Mutations in a minibinder against DNA polymerase III subunit chi

A tryptophan on a helix marks this site on DNA polymerase III subunit chi from Piscirickettsiaceae, with acidic residues beside it and a loop carrying prolines and a phenylalanine just beyond. Every structure and binding outcome here is predicted, and none comes from measurement.

Target sequence: MNTNAMPSDTPDVLFYVLNSSDLASRQHFVCKLVQKIWQQNRHCDICCHHPAELTALDEAIWLFKPEAFIPHAIAQNPPAPIQLWFDQVDRPCHDILVNLHPDFQTYFQSYQRTIEVLDQSPELIQRGRDRWRRYQSLGFDPVLHKIP

Starting sequence of the 68-residue binder: MTKEEIKTRILQMMFKIQPLEAKTKNPALKKAYQRVVRLALKAVKSAKNSDFDEFDKAATALLARLRQ

Here is the predicted structure of the unmutated complex.
Amino acid sequence: MNTNAMPSDTPDVLFYVLNSSDLASRQHFVCKLVQKIWQQNRHCDICCHHPAELTALDEAIWLFKPEAFIPHAIAQNPPAPIQLWFDQVDRPCHDILVNLHPDFQTYFQSYQRTIEVLDQSPELIQRGRDRWRRYQSLGFDPVLHKIP
Amino acid sequence: MTKEEIKTRILQMMFKIQPLEAKTKNPALKKAYQRVVRLALKAVKSAKNSDFDEFDKAATALLARLRQ
């Protein structure tokens, strides 16, 4: 379900849990997510940990569909609607955060929506459990979306 | 040019075009936009200067038409 109307100042937290376990499938899902965000006239910061992951995701977004251009950039001024960030977000868009980083992003509360993208790999299963508990401990109520 | 230089220059041009393309209802301009997108993706994939030049020519012509 893609309805996003919320009267509250409290940001929402969404977990997408993929049925795959490989990086390419996870990055492909992020491309789908980013396309939807762009189509909804929303903005997004994507936080990555490794330069290689950042580069691969940037390429994946460029090549996602043969006739679709998703306006994105690696951290620039003026900002693109979709921005990729290495390690931390220096200039938040304050709309949507997509956290692909292994660390918890304590600045998530400045966004309307925070999205965690996980899969069936052992590392991401454990990360998902830890993240879910962490958001709950901070008073948030994460919503789970299983992706077949 | 390097692939990264090609990407940067395509992004700069597309950021000028997309807001104007979003405002037009002219079918010919929308069709021209789709061709510009295809050329952009071709240039990124190939990393050839000749493919960038084809993109740049098409994108420059479209931008001029959108600004009329």
């Amino acid at each position: 379900m893609n309805t996003n109307a919320m009267p509250s100042d409290t940001p929402d937290v969404l977990f997408y849990v993929l049925n795959s376990s490989d990086l390419a499938s996870r990055q492909h899902f992020v491309c789908k997510l980013v396309q939807k965000i762009w189509q909804q006239n929303r903005h997004c910061d994507i936080c990555c940990h490794h330069p290689a992951e950042l580069t691969a995701l940037d390429e994946a977004i460029w090549l996602f569909k043969p006739e679709a251009f998703i306006p994105h950039a690696i951290a620039q001024n003026p900002p693109a609607p979709i921005q990729l960030w290495f390690d931390q977000v220096d200039r938040p868009c304050h709309d949507i955060l997509v956290n692909l980083h292994p660390d918890f992003q304590t600045y998530f509360q400045s966004y309307q929506r925070t999205i965690e993208v996980l899969d069936q790999s052992p590392e991401l299963i454990q990360r998902g459990r830890d993240r879910w508990r962490r958001y709950q401990s901070l008073g948030f109520d994460p919503v789970l979306h299983k992706i077949p | 040019m390097t692939k990264e230089e090609i990407k940067t220059r395509i992004l700069q041009m597309m950021f000028k075009i997309q807001p104007l393309e979003a405002k037009t209802k002219n079918p010919a301009l929308k069709k021209a936009y789709q061709r510009v997108v295809r050329l952009a993706l071709k240039a990124v994939k190939s990393a050839k200067n000749s493919d960038f030049d084809e993109f740049d020519k098409a994108a420059t012509a479209l931008l001029a038409r959108l600004r009329q």

The binder's first two helices lie against target Trp62 and the loop around target Phe69. All mutations are in the binder, and each variant is compared with the parent sequence, the best design so far.

Q: Binder Lys7, in helix 1, forms salt bridges with target Asp58 and Glu59 and rests on Trp62. Does the Lys7→Leu variant gain or lose affinity?

A: It is predicted to lose a great deal, and no reliable pose emerges. Leucine is hydrophobic like lysine's stem, but probably cannot make up for the lost charge pairing.

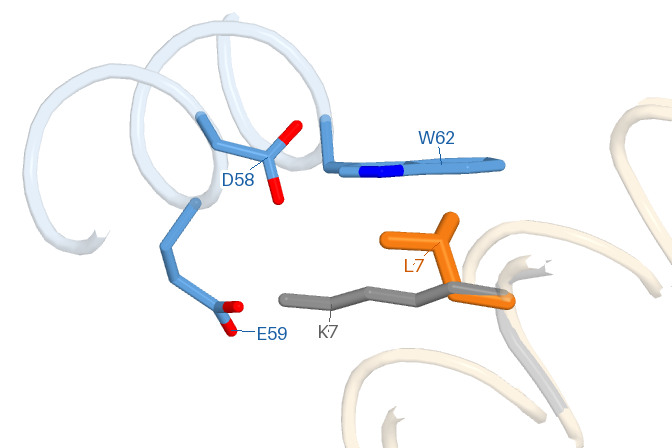
Lys7→Leu overlaid on the parent pose, with the old side chain gray, the new one orange, and target Asp58, Glu59 and Trp62 blue. The close-ups each come from a single predicted structure, whose polar contacts are dashed; only those that persist from model to model count as bonds in the text.

Q: Lys7→Trp comes with Phe15→Ile, which replaces a helix 1 ring touching target Pro71 and Ala80. Does binding drop?

A: Yes, predicted binding drops steeply. The binder's placement becomes uncertain, and either the lost salt bridges or the lost ring could contribute.

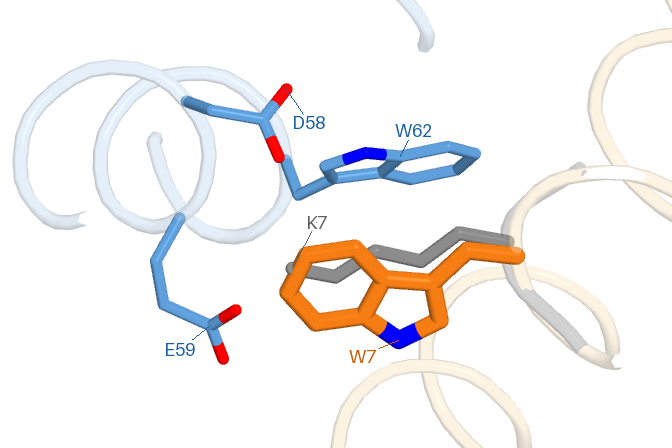
Lys7→Trp overlaid on the parent pose, near target Asp58, Glu59 and Trp62.

Q: Binder Arg38, in helix 2, only grazes target Pro66 and Glu67. Is it true that Arg38→Lys would leave binding unaffected?

A: Yes, essentially, in the prediction. Lysine makes no lasting contact, while binder Phe15 picks up target Pro81. The arginine seems to contribute little here, and the parent sequence stays.

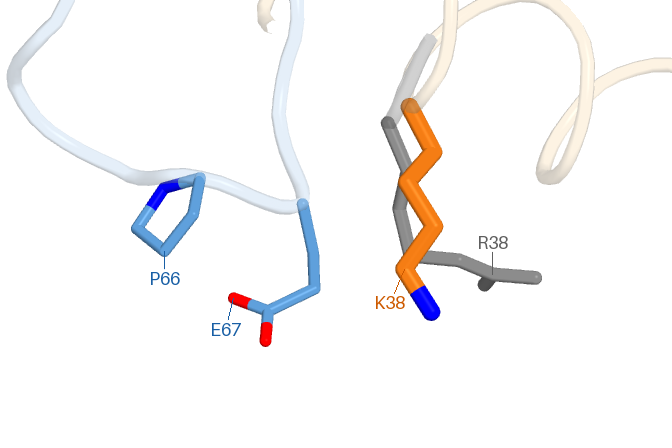
Arg38→Lys beside target Pro66 and Glu67.

Q: Binder Val44, in helix 2, leans on target Trp62, as does binder Lys7. After Lys7→Trp and Val44→Tyr, does binding go down?

A: No, predicted binding stays level, but in a different pose. Binder Trp7 meets target Pro78 and Pro79, while binder Tyr44 lies against target Pro71, Pro78 and Ala80 and hydrogen-bonds to the Pro79 backbone. Aromatic rings suit prolines, which may support this arrangement. Neither mutation is kept.

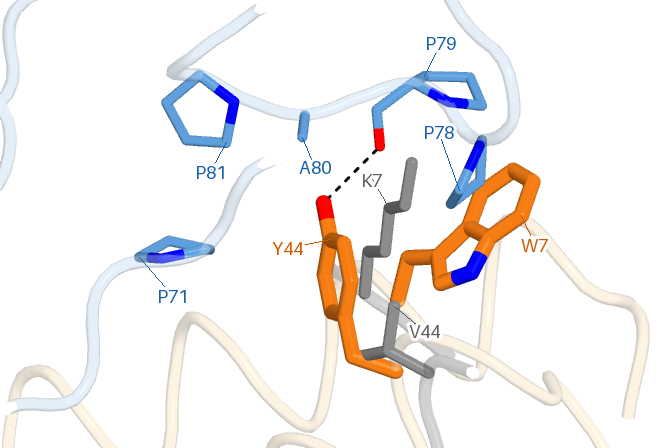
Val44→Tyr and Lys7→Trp near target Pro71, Pro78, Pro79 and Ala80, with the old binder overlaid on the new pose.

Q: Binder Gln18, in helix 1, touches target Phe69 and Pro71, and binder Val37, in helix 2, touches target Glu67, Ala68 and Phe69. What is the likely effect of Gln18→Gly with Val37→Ala?

A: A large predicted loss in binding, with no convincing pose. Both mutations probably strip packing from around target Phe69, and glycine can also destabilize a helix. Their shares cannot be separated.

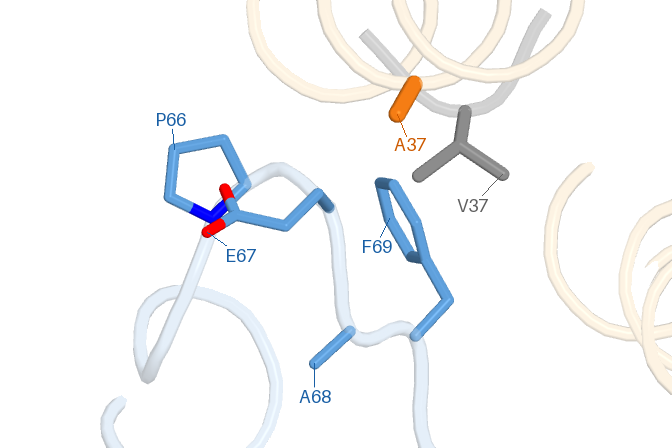
Val37→Ala beside target Glu67, Ala68 and Phe69.

Q: Val37→Tyr replaces the same valine against the target loop. Does this variant gain or lose affinity?

A: Its computed affinity falls sharply, and it finds no dependable placement. The space against the loop may be too tight for a ring.

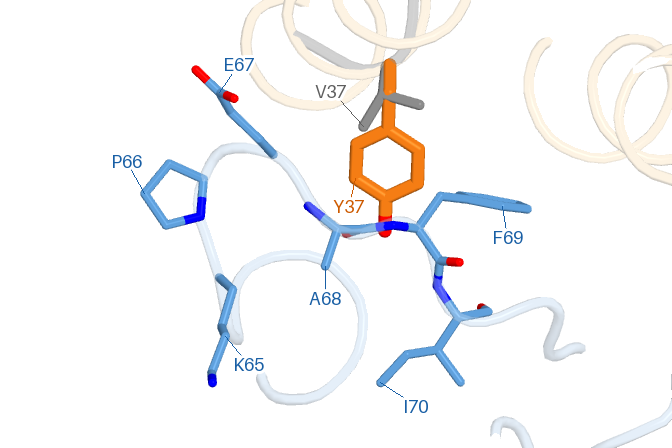
Val37→Tyr overlaid on the parent pose, along target Lys65 to Ile70.

Q: Binder Leu11, in helix 1, sits against target Trp62 and Phe69. Does binding drop when Leu11→Phe accompanies Lys7→Gln at the salt-bridging position?

A: Yes, modelled binding drops, and the pose is unresolved. Glutamine lacks the charge and phenylalanine may crowd the target's rings, so either could be responsible.

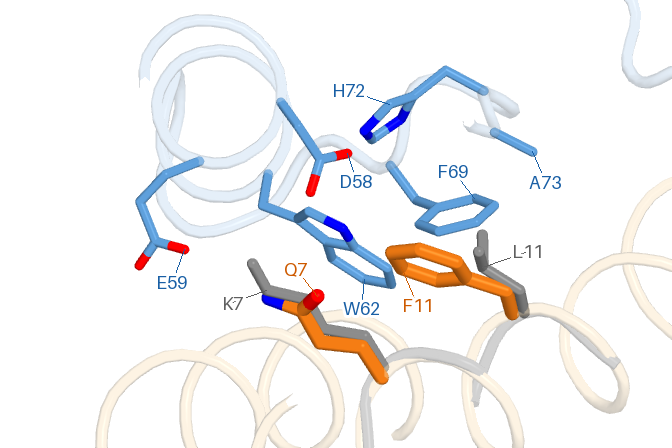
Leu11→Phe and Lys7→Gln overlaid on the parent pose, near target Asp58, Glu59, Trp62 and Phe69.

Q: Would Leu11→Trp alone, at that same contact with target Trp62 and Phe69, leave binding unaffected?

A: No, binding is expected to drop. No trustworthy pose results, suggesting that a bulky indole fits poorly in leucine's place.

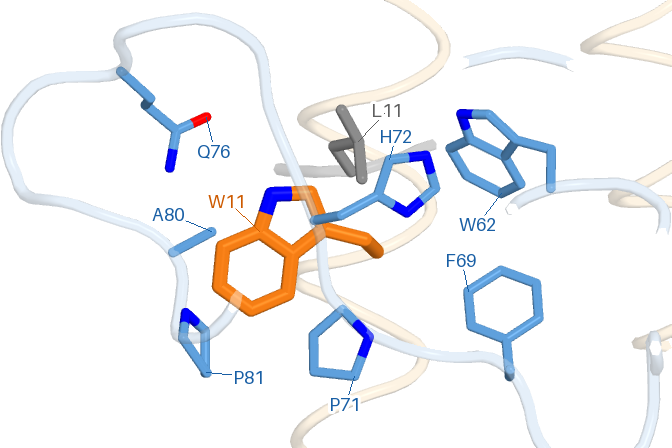
Leu11→Trp among target Trp62, Phe69 and Pro71.

Q: Leu11→Thr and Val44→Arg both replace residues that touch target Trp62. Does binding go down?

A: Yes, predicted binding goes far down, leaving no clear pose. Polar side chains probably cover the tryptophan poorly, though neither mutation is tested alone.

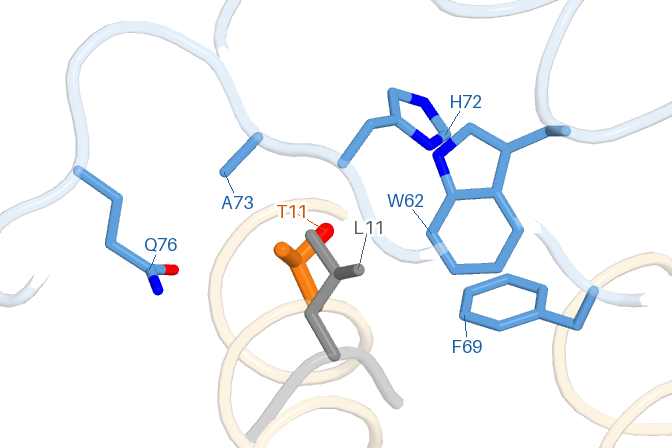
Leu11→Thr near target Trp62, Phe69 and His72.

Q: Binder Gln68 ends the chain and has no stable contact with the target. What is the likely effect of Gln68→Arg?

A: No real change is predicted. Arginine also stays clear of the target, and it is not carried forward.

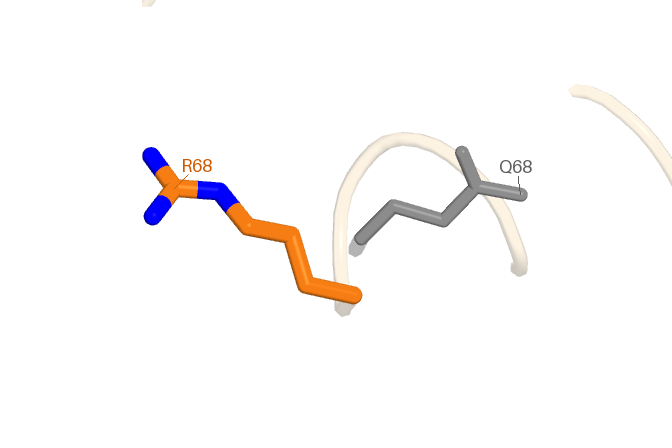
Gln68→Arg, with no target residue close enough to draw.

Q: Binder Thr8, in helix 1, has no regular partner on the target. Does the Thr8→Lys variant gain or lose affinity?

A: Neither; predicted affinity is conserved. Lysine finds no partner either, so added positive charge alone seems insufficient. The parent sequence stands.

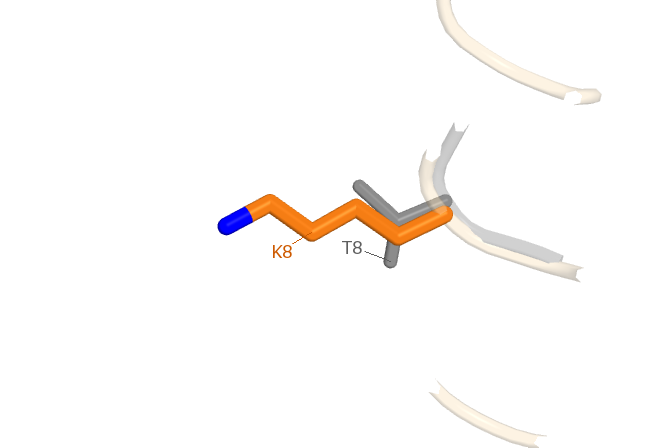
Thr8→Lys, with no target residue within drawing range.

Q: Gln18→Trp changes the side chain lying on target Phe69 and Pro71. Does binding drop?

A: No, it holds steady in the prediction. Tryptophan keeps those contacts and adds target Trp38 and Pro81, while binder Glu4 no longer sits near the like charge of target Asp58. The contacts do not explain the lack of gain, and the mutation is not kept.

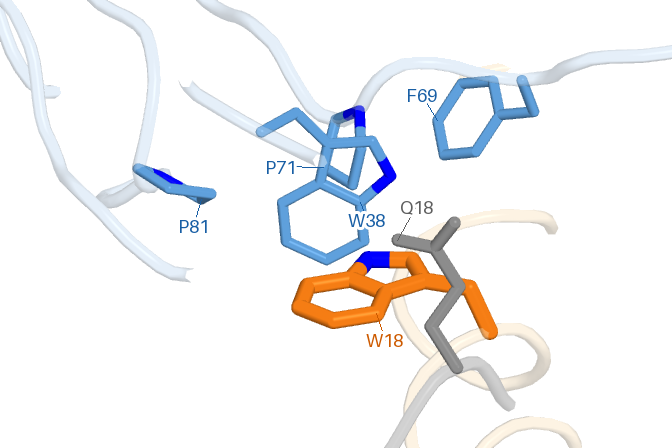
Gln18→Trp with target Trp38, Phe69, Pro71 and Pro81.

Q: Is it true that Lys7→Trp alone, replacing the partner of target Asp58, Glu59 and Trp62, would leave binding unaffected?

A: No, predicted binding drops, with no settled pose, plausibly because the salt bridges are gone. Comparison with the earlier pairs suggests that Phe15→Ile deepens this loss, whereas Val44→Tyr offsets it through another pose.

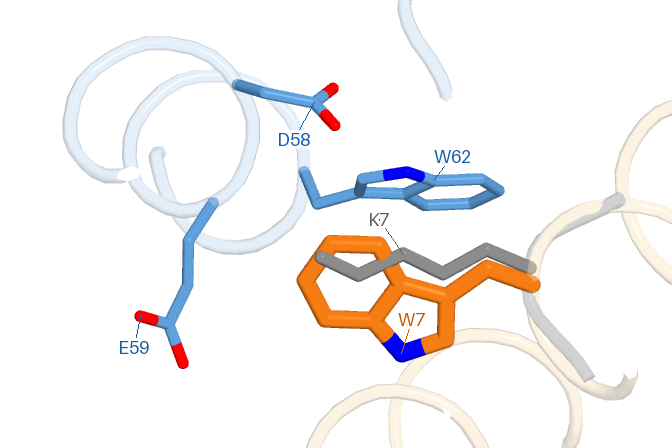
Lys7→Trp laid onto the parent pose beside target Asp58, Glu59 and Trp62.

Q: Binder Met14, in helix 1, rests on target Phe69. After Met14→Val, together with Arg38→Lys at the interface edge, does binding go down?

A: Yes, computed binding goes down and the placement becomes doubtful. Since Arg38→Lys alone is neutral, Met14→Val is the likelier cause: short, branched valine may not reach the ring.

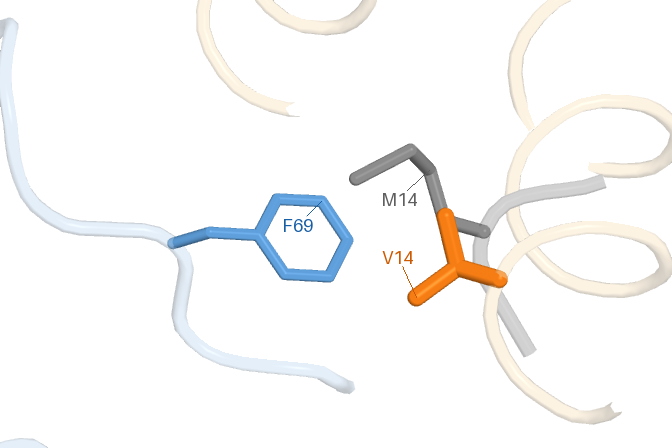
Met14→Val beside target Phe69.

Q: Binder Leu41, in helix 2, lies against target Trp62 and Pro66. What is the likely effect of Leu41→Lys?

A: A large predicted gain in binding. Lysine hydrogen-bonds to the backbone of target Trp62, Lys65 and Ala68 and lies along Lys65 and Pro66. Its ammonium group probably satisfies carbonyls exposed where the target helix ends, which leucine cannot do.

Helix 1 contacts also shift. Binder Ile10, Leu11 and Phe15 gain target Phe69, Pro71 and Pro81, respectively, while binder Leu11 leaves target Trp62 and binder Gln18 stops packing against target Phe69. This variant becomes the parent sequence.

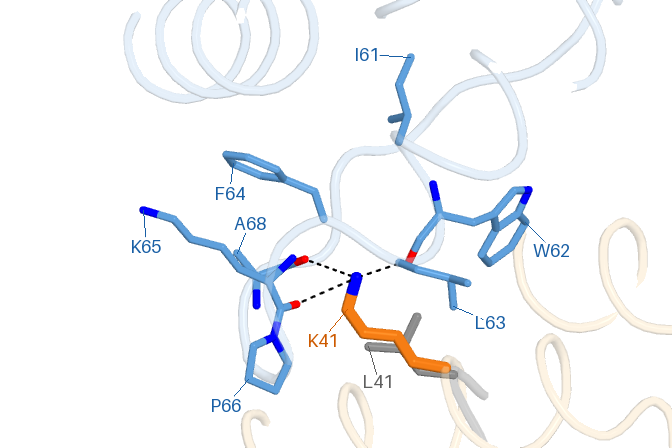
Leu41→Lys with target Trp62, Lys65, Pro66 and Ala68.

Q: Binder Gln34, in helix 2, touches target Glu67. Does the Gln34→Lys variant gain or lose affinity?

A: It gains predicted affinity and becomes the parent sequence. Lysine touches the same glutamate without a salt bridge, so the contacts alone do not explain the gain. General attraction between opposite charges may help.

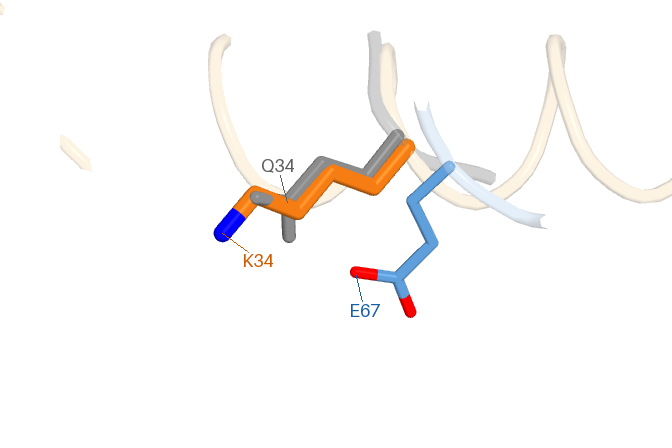
Gln34→Lys beside target Glu67.

Q: In helix 1, binder Lys3 forms a salt bridge with target Glu59, and binder Phe15 now touches target Ala80. Does binding drop with Lys3→Leu and Phe15→Leu?

A: No, predicted binding climbs, and both mutations are kept. Binder Leu3 has no persistent contact, binder Leu15 settles against target Pro71 and Pro81, and binder Leu11 loses target Phe69. Leucine may fit the prolines better, but neither mutation can be credited alone.

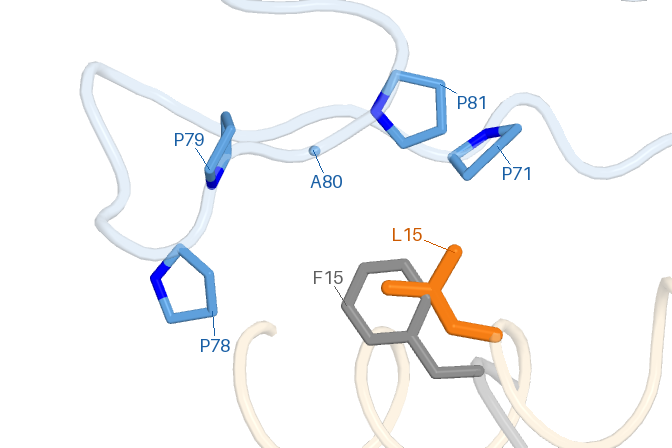
Phe15→Leu near target Pro71, Ala80 and Pro81.

The best design carries Lys3→Leu, Phe15→Leu, Gln34→Lys and Leu41→Lys. It has a confidently modelled interface and is predicted to bind far better than the start.

Final sequence: MTLEEIKTRILQMMLKIQPLEAKTKNPALKKAYKRVVRLAKKAVKSAKNSDFDEFDKAATALLARLRQ

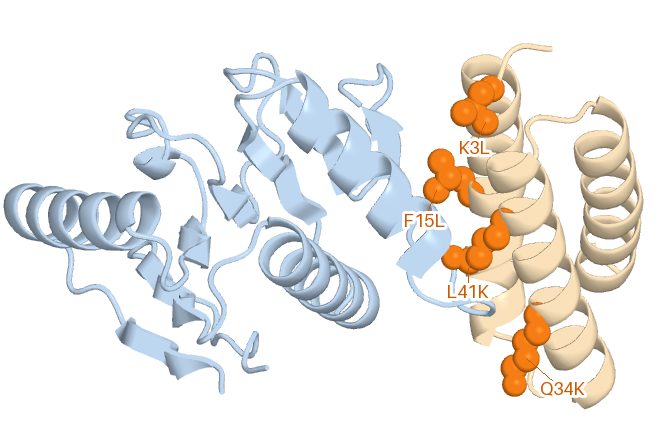
The whole final complex, with the target pale blue, the binder pale orange and side chains that differ from the start as orange spheres.

The predictions favor a binder with well-placed lysines: at position 41 for the backbone at the end of the target's Trp62 helix, at 7 for target Asp58 and Trp62, and at 34 beside target Glu67. Around these they favor moderately sized aliphatic side chains. Binder Ile10, Met14, Val37 and Val44 cover target Trp62 and Phe69, while binder Leu11 and Leu15 meet target Pro71, though the evidence for Leu15 comes from a paired mutation.

The predictions argue against removing the charge at binder position 7 or placing large rings at 11 or 37. Paired mutations also caution, less directly, against shrinking 14, 18 or 37 and against making 11 and 44 polar together. Extra bulk at 18 and positive charge away from the interface bring no predicted benefit.